The target is small ribosomal subunit protein bS6.

Target sequence: MRHYEVMVILDPDLEERAVSPLIETFLAVVRNGGGKVEKVDTWGRRRLSYEINKKPEGIYSVIDINATPDVVKELDRQLNLNESVLRTKVLRPETH

Starting binder sequence: LEVYREMGDAKSAIIFAWVKGDHLELDIYPSDPDDHSIEPVVVVDVKDLDELREVVRELRRNGIPVEAFLGKKGRLIEPLDLNQ

In silico complex, binder last:
Amino acid sequence: MRHYEVMVILDPDLEERAVSPLIETFLAVVRNGGGKVEKVDTWGRRRLSYEINKKPEGIYSVIDINATPDVVKELDRQLNLNESVLRTKVLRPETH
Amino acid sequence: LEVYREMGDAKSAIIFAWVKGDHLELDIYPSDPDDHSIEPVVVVDVKDLDELREVVRELRRNGIPVEAFLGKKGRLIEPLDLNQ
């Protein structure tokens, strides 16, 4: 079990009420793998410094988890397959 | 000073700026969609936000768009506004 932060930028064209259910599907990946979700911060809709997939904005969320490396790899895999996820970045803030 | 040279073939960058007492530690990653690394390719200390913005200008001057985020005590806090 290690502490990870997962930054996710979601499609700005998502309906407001669709955002939380989408995030919950990813949290379920963590929990089903035996991980723990410590915190979910939704920073909201922000202008991007450059366009991603022709979108000038994104919906930012940061998810703090404790999980095994294998669970994190599976979460990252599922995030990258989802068309509503513009960008993802997994990091270990404690290493630096 | 030559952060862009350490970025290899990356087409975009993410910087996590960690508050460390009297300075910022910049952990710099490629942010291309196919990049799954969890370790930064560059770690550099800067004195303040002005020096961080100098690093961003270097990357942008070399064709690498940048997003940056502020972090403290092992948690990301907010995105940084780089349009100033």

Every structure and binding outcome described here comes from prediction, and none has been measured.

Q: What does W18Y do in the binder's first strand?

A: The candidate ranks level with the starting design, which remains the working design. Trp18 rests against the target's Pro93, whereas the smaller tyrosine lies against the target's His96 and hydrogen bonds to it. The binder's Asp27 loses its hold on that histidine and Ile14 leaves the target's Lys89, while Tyr29 and Leu76 pick up the target's Leu91. These exchanges seem to cancel out.

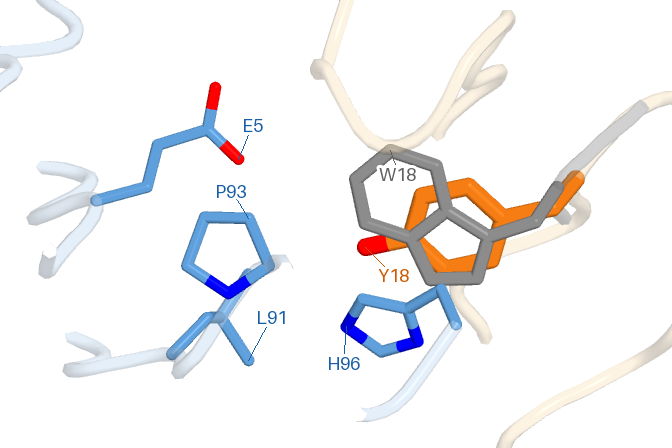
W18Y is shown with target Glu5, Leu91, Pro93 and His96, with the old side chain gray, the new one orange and target residues blue. Only one of the repeated predictions is pictured each time, with dashes for its possible hydrogen bonds; the text follows the consensus of the predictions, so the two can differ.

Q: How does the loop mutation D35Y fare?

A: It brings a predicted gain and joins the working design. Asp35 forms a salt bridge with the target's Lys89, which the tyrosine only grazes, so the new side chain's own contacts do not explain the result. The benefit may be indirect: the binder's Ser12 gains a hydrogen bond to the target's Arg87, and Lys20 and Tyr29 settle against the target's His96 and Leu91, although some other contacts lapse.

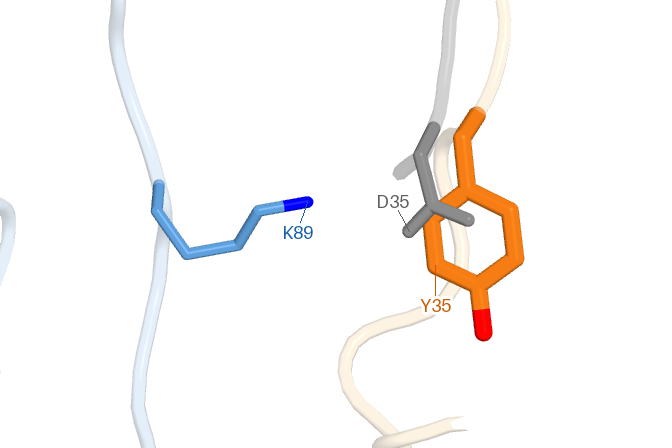
D35Y is shown beside the target's Lys89.

Q: What happens with P79E, in the binder's fifth strand?

A: This mutation is predicted to be harmful and is dropped. Pro79 sits against the target's Trp43 and Tyr60, while glutamate merely brushes Trp43, Arg46 and Arg47, forming no salt bridge with either arginine. A compact nonpolar ring probably suits this aromatic surface better than a flexible, charged chain. The bond from the binder's Ser12 to the target's Arg87 also disappears.

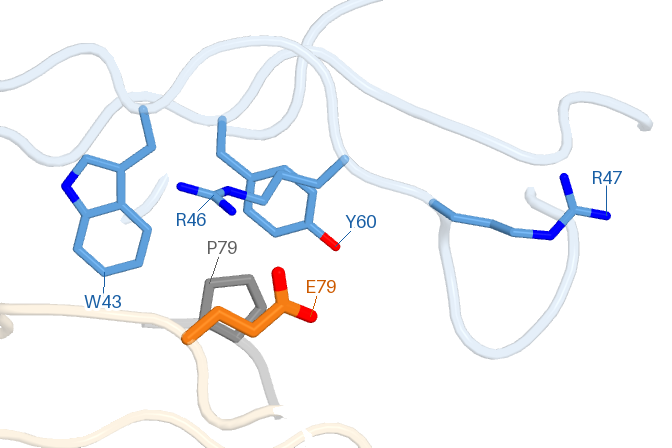
P79E is shown with target Trp43, Arg46, Arg47 and Tyr60.

Q: What comes of combining P33E, F69I and E78K?

A: The result is a large predicted loss, and none of the three is kept. The candidate cannot be placed reliably on the target, so there are no new contacts to read. In the working design, Pro33 and Glu78 only skim the target's Asn80 and Trp43, but Phe69, in the fourth strand, covers the target's Met7, Trp43 and Tyr60. Losing that broad ring is a plausible cause, though the mutations are not tested separately.

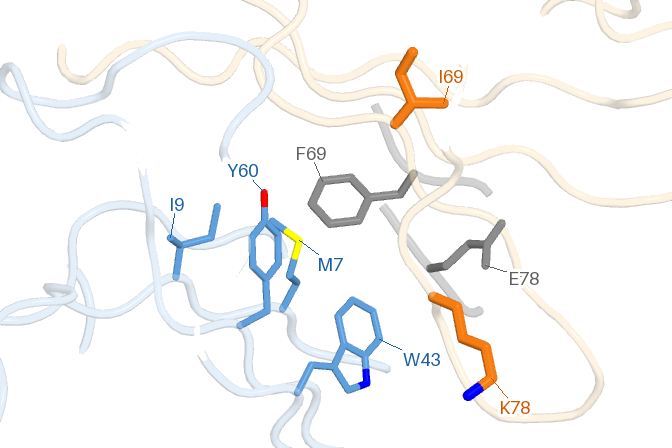
F69I and E78K are shown with target Met7, Ile9, Trp43 and Tyr60.

Q: What is the effect of E67D, which shortens an acidic side chain in the fourth strand?

A: The candidate ranks lower and is set aside. Glu67 lies along the target's Leu48, Ser49 and Tyr50, hydrogen bonding to the Ser49 backbone and to Tyr60. Aspartate keeps the backbone bond and the Tyr50 contact and adds a bond to the Ser49 side chain, but loses Leu48 and Tyr60. With one carbon fewer, it appears too short to span the site. The binder's Ser12 again releases the target's Arg87.

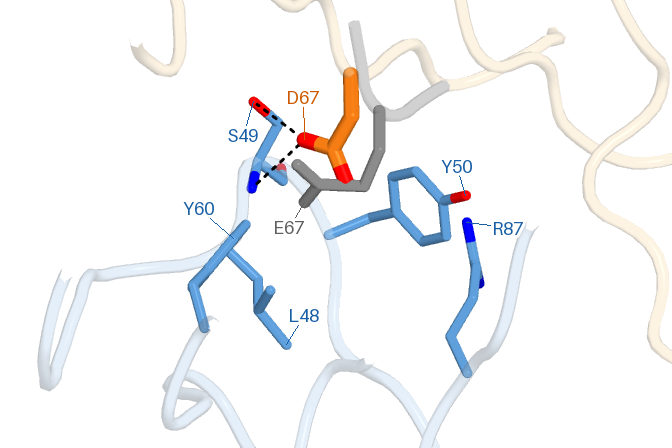
E67D is shown with target Leu48, Ser49, Tyr50, Tyr60 and Arg87.

Q: And if E67D comes together with P65A and I77V?

A: That is also a predicted loss, so the working design stands. Asp67 bonds to the target's Ser49 side chain and meets Tyr50, but lacks glutamate's links to Leu48, Tyr60 and the Ser49 backbone. Ala65 touches the target's Tyr50 as proline does, and Val77, like isoleucine, stays at the fringe of the target's Trp43. Since E67D ranks lower by itself, it could account for the outcome, leaving the other two effects unknown.

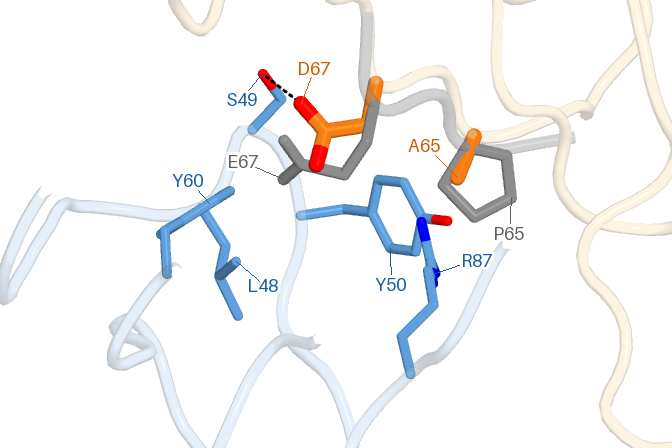
E67D and P65A are shown with target Leu48, Ser49, Tyr50, Tyr60 and Arg87.

Q: How does L76F, in the fifth strand, turn out?

A: It ranks far lower, yields no trustworthy model of the complex, and is discarded. Leu76 makes a backbone hydrogen bond to the target's Glu5 and nestles among Glu5, Met7, Trp43 and Leu91. Phenylalanine is also hydrophobic, but larger and flat. It may not fit this space without displacing the strand and its backbone bond.

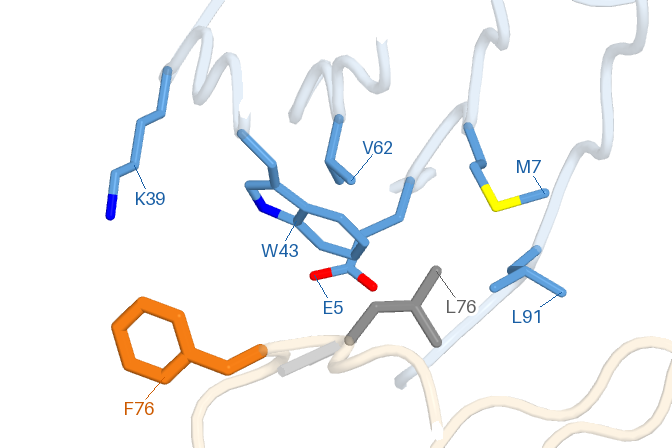
L76F is shown with target Glu5, Met7, Lys39, Trp43, Val62 and Leu91.

Q: What about E67Q, which swaps the acid for an amide?

A: This is predicted to be helpful, and the working design takes it on. Like glutamate, Gln67 touches the target's Tyr50 and hydrogen bonds to Tyr60 and the Ser49 backbone, and it adds a bond to the Tyr50 backbone. Glutamine retains the reach that aspartate lacks and can donate hydrogen bonds as well as accept them, which probably suits this loop's exposed backbone. Elsewhere, the binder's Ile38 gains contact with the target's Tyr4 and Leu91.

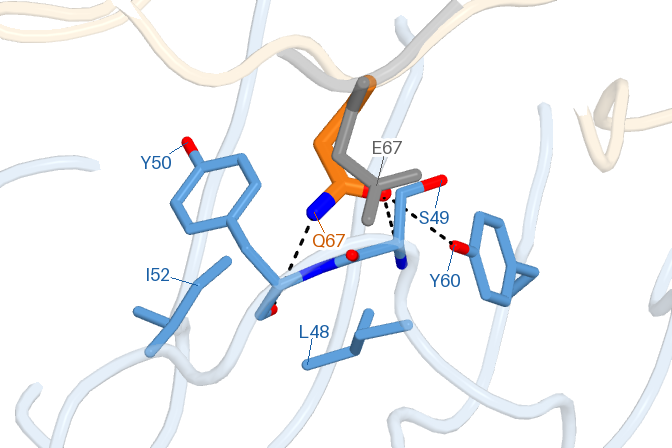
E67Q is shown with target Leu48, Ser49, Tyr50, Ile52 and Tyr60.

Q: What do W18Y, I38L and D81N do as a set?

A: Together they rank higher, and all three are carried forward. Position 18 trades the target's Leu91 for His96. In a binder loop, Leu38 keeps isoleucine's contacts with the target's Val90 and Arg92 but gives up Tyr4 and Leu91. Asn81 comes just within reach of the target's Ser49, where aspartate has no lasting partner, and the binder's Ser37 regains a backbone bond to the target's Lys89. These contacts offer no clear explanation. W18Y alone was neutral in the starting design, and no single mutation can be credited here.

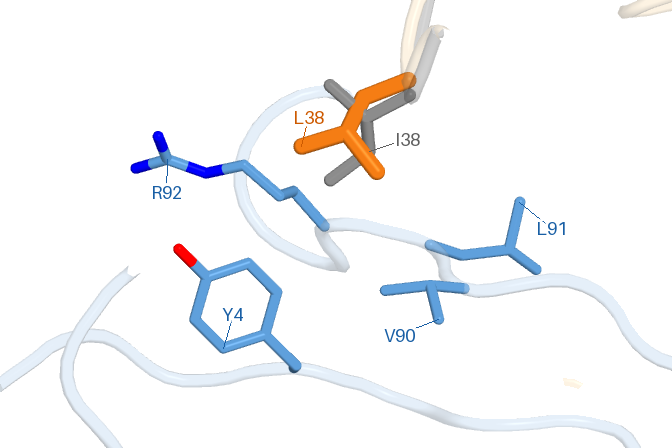
I38L is shown with target Tyr4, Val90, Leu91 and Arg92.

Q: Where does the combination of S31D, Y35D and Q67E land?

A: It lands far lower in the ranking and is not adopted. Loop residue Ser31 only just reaches the target's Tyr50 and Arg87, whereas aspartate hydrogen bonds to the first and forms a salt bridge with the second. The binder's Ser12, however, loses Arg87. Asp35 does not recover its original salt bridge to the target's Lys89, and Glu67 lacks glutamine's bond to the target's Tyr50 backbone. Undoing two earlier predicted gains probably contributes, though the blame cannot be divided.

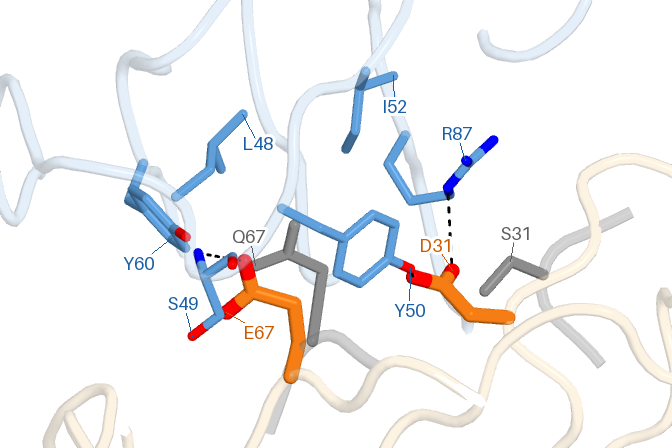
Q67E and S31D are shown with target Leu48, Ser49, Tyr50, Ile52, Tyr60 and Arg87.

Q: What follows from adding three aromatic rings with I14F, E78Y and L80F?

A: A large predicted loss follows, leaving the working design as it is. In the first strand, Phe14 presses against the target's Met7, Arg87 and Lys89, where isoleucine makes little contact. Tyr78 remains peripheral, near the target's Trp43 and Arg46, and Phe80 loses leucine's faint touch on the target's Ser49. Meanwhile the binder's Phe69, Leu76 and Ser12 lose contacts with the target's Trp43, Glu5 and Arg87, respectively. The added bulk may shift the binder out of its seat, but no one ring is singled out.

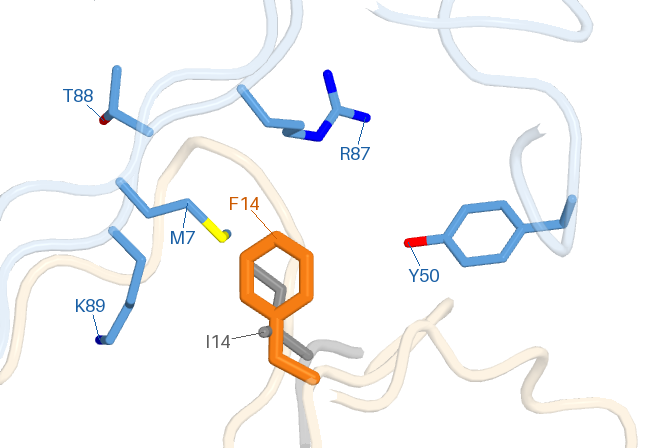
I14F is shown with target Met7, Tyr50, Arg87, Thr88 and Lys89.

Q: How does S31D perform alone?

A: It is predicted to be harmful, though less so than the earlier trio containing it, and is left out. Aspartate again replaces serine's glancing contacts with a hydrogen bond to the target's Tyr50 and a salt bridge to Arg87. Yet three binder residues lose hydrogen bonds to the target: Ser12 to Arg87, His36 to Asp76, and the Ser37 backbone to Lys89. The new charge pair seems to cost more in its surroundings than it supplies.

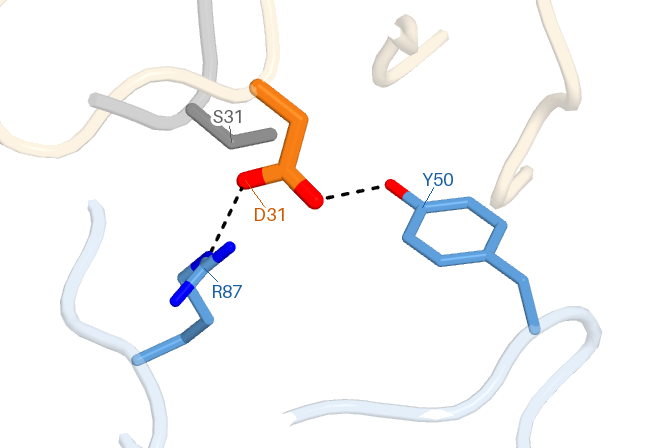
S31D is shown with target Tyr50 and Arg87.

Q: Does M7L, in the binder's first helix, make a difference?

A: The mutation is predicted to be harmless, but offers no advantage and is not retained. Neither methionine nor leucine makes steady contact with the target, and exchanging similar nonpolar side chains here leaves the interface unchanged.

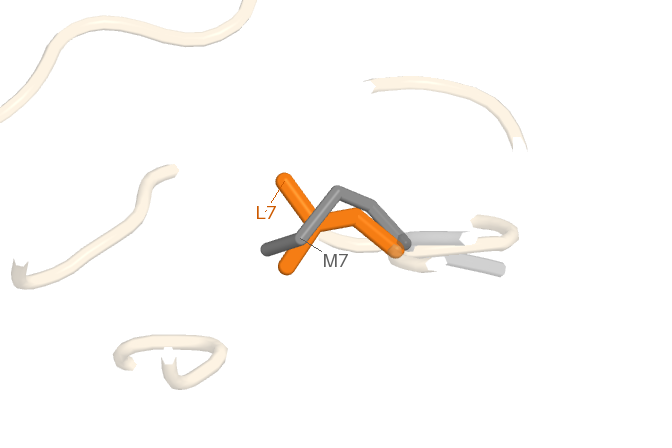
M7L is shown with no target residue close enough to draw.

Q: What does the loop mutation P33K do?

A: The ranking hardly moves, so Pro33 stays. Proline just grazes the target's Asn80, while lysine lies against Asn80 and Val85 and hydrogen bonds to the backbones of Asn80, Asn82 and Val85. The binder's Ser31 also gains a bond to the target's Arg87. These additions bring no predicted benefit, perhaps because pinning down a flexible lysine and stripping away its water offsets them.

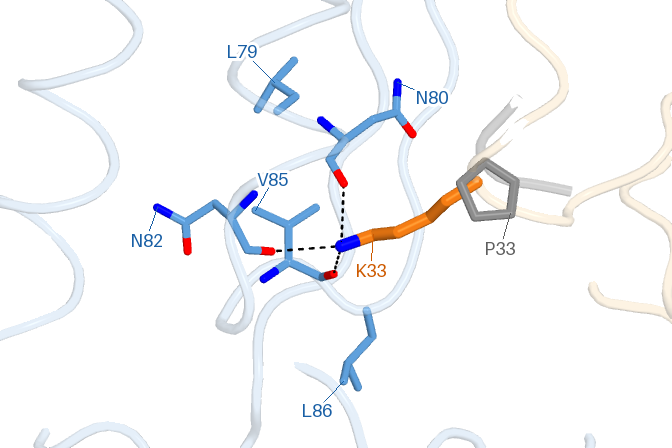
P33K is shown with target Leu79, Asn80, Asn82, Val85 and Leu86.

Q: What happens when K73G removes a side chain from another binder loop?

A: There is neither a predicted gain nor a loss, and the working design keeps its lysine. Neither residue engages the target steadily, and no other contacts change, suggesting that this side chain contributes little to the modelled binding.

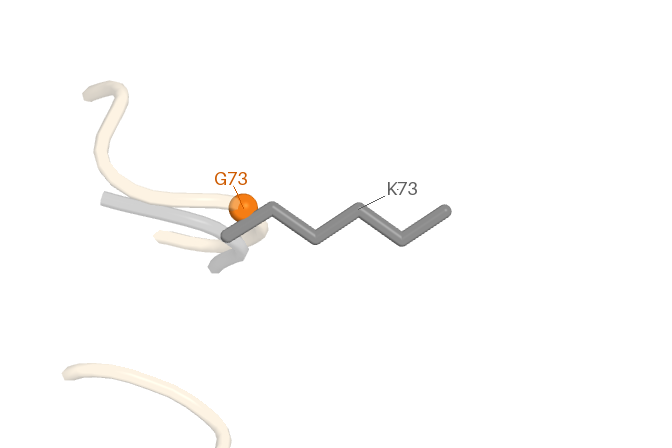
K73G is shown with no target residue near enough to appear.

Q: How does P65V fare, in the loop before the fourth strand?

A: This candidate ranks lower and is not taken up. Valine touches the target's Tyr50 just as proline does, but the nearby binder residue Gln67 loses its bonds to the backbone of target Ser49 and Tyr50. The binder's Ser12 also lets go of the target's Arg87. Proline's rigid ring may hold the loop in a shape that positions Gln67.

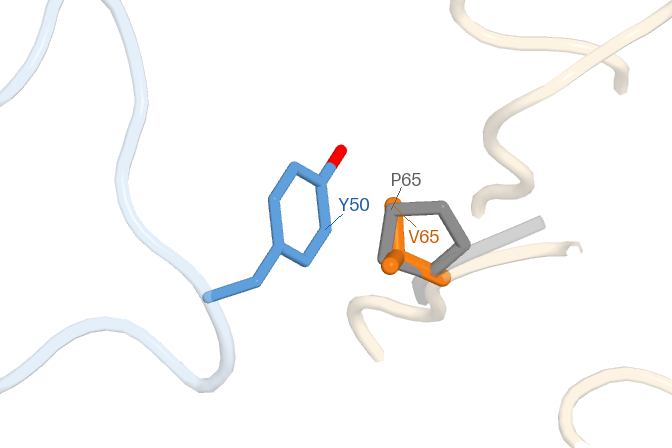
P65V is shown beside the target's Tyr50.

Q: Which design comes out best overall?

A: It is the working design carrying W18Y, D35Y, I38L, E67Q and D81N, which ranks far higher than the start and has a confidently predicted interface.

Final sequence: LEVYREMGDAKSAIIFAYVKGDHLELDIYPSDPDYHSLEPVVVVDVKDLDELREVVRELRRNGIPVQAFLGKKGRLIEPLNLNQ

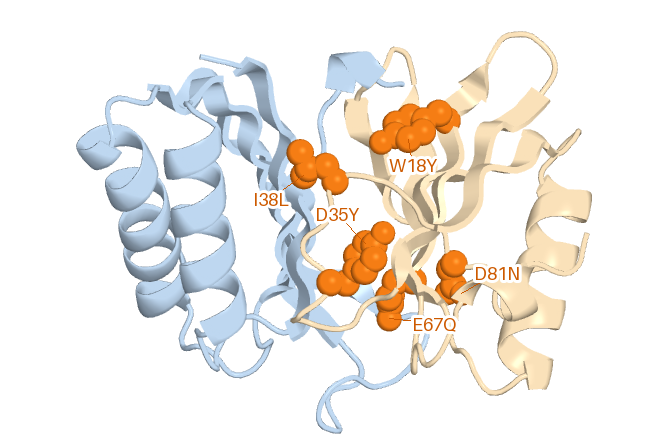
The whole final complex is shown with the target pale blue, the binder pale orange and the side chains that differ from the start as orange spheres.

Q: What does this target want from a binder?

A: The predictions favor nonpolar cover for the target's Met7, Trp43, Tyr60 and Leu91, supplied by the binder's Phe69, Leu76 and Pro79. Leucine is preferred to phenylalanine at 76, and proline to glutamate at 79. Against the target's Leu48 to Tyr50 loop, they favor a long, neutral hydrogen bonder, Gln67, with Pro65 nearby.

The binder's aromatic Phe16 and Tyr29 cover the target's Lys89 and Leu91, Leu38 meets Val90 and Arg92, and Tyr18, Lys20 and Asp27 surround His96. Polar links join the binder's Ser12, His36 and Arg75 to the target's Arg87, Asp76 and Asp64. The Ser12 bond is missing from every lower-ranking candidate with a reliable model, although that does not prove cause.

The predictions argue against aspartate at binder positions 31 and 35, an acid at 67, and adding several bulky rings at once. They give a new salt bridge or extra contacts no automatic reward, especially when existing contacts are displaced.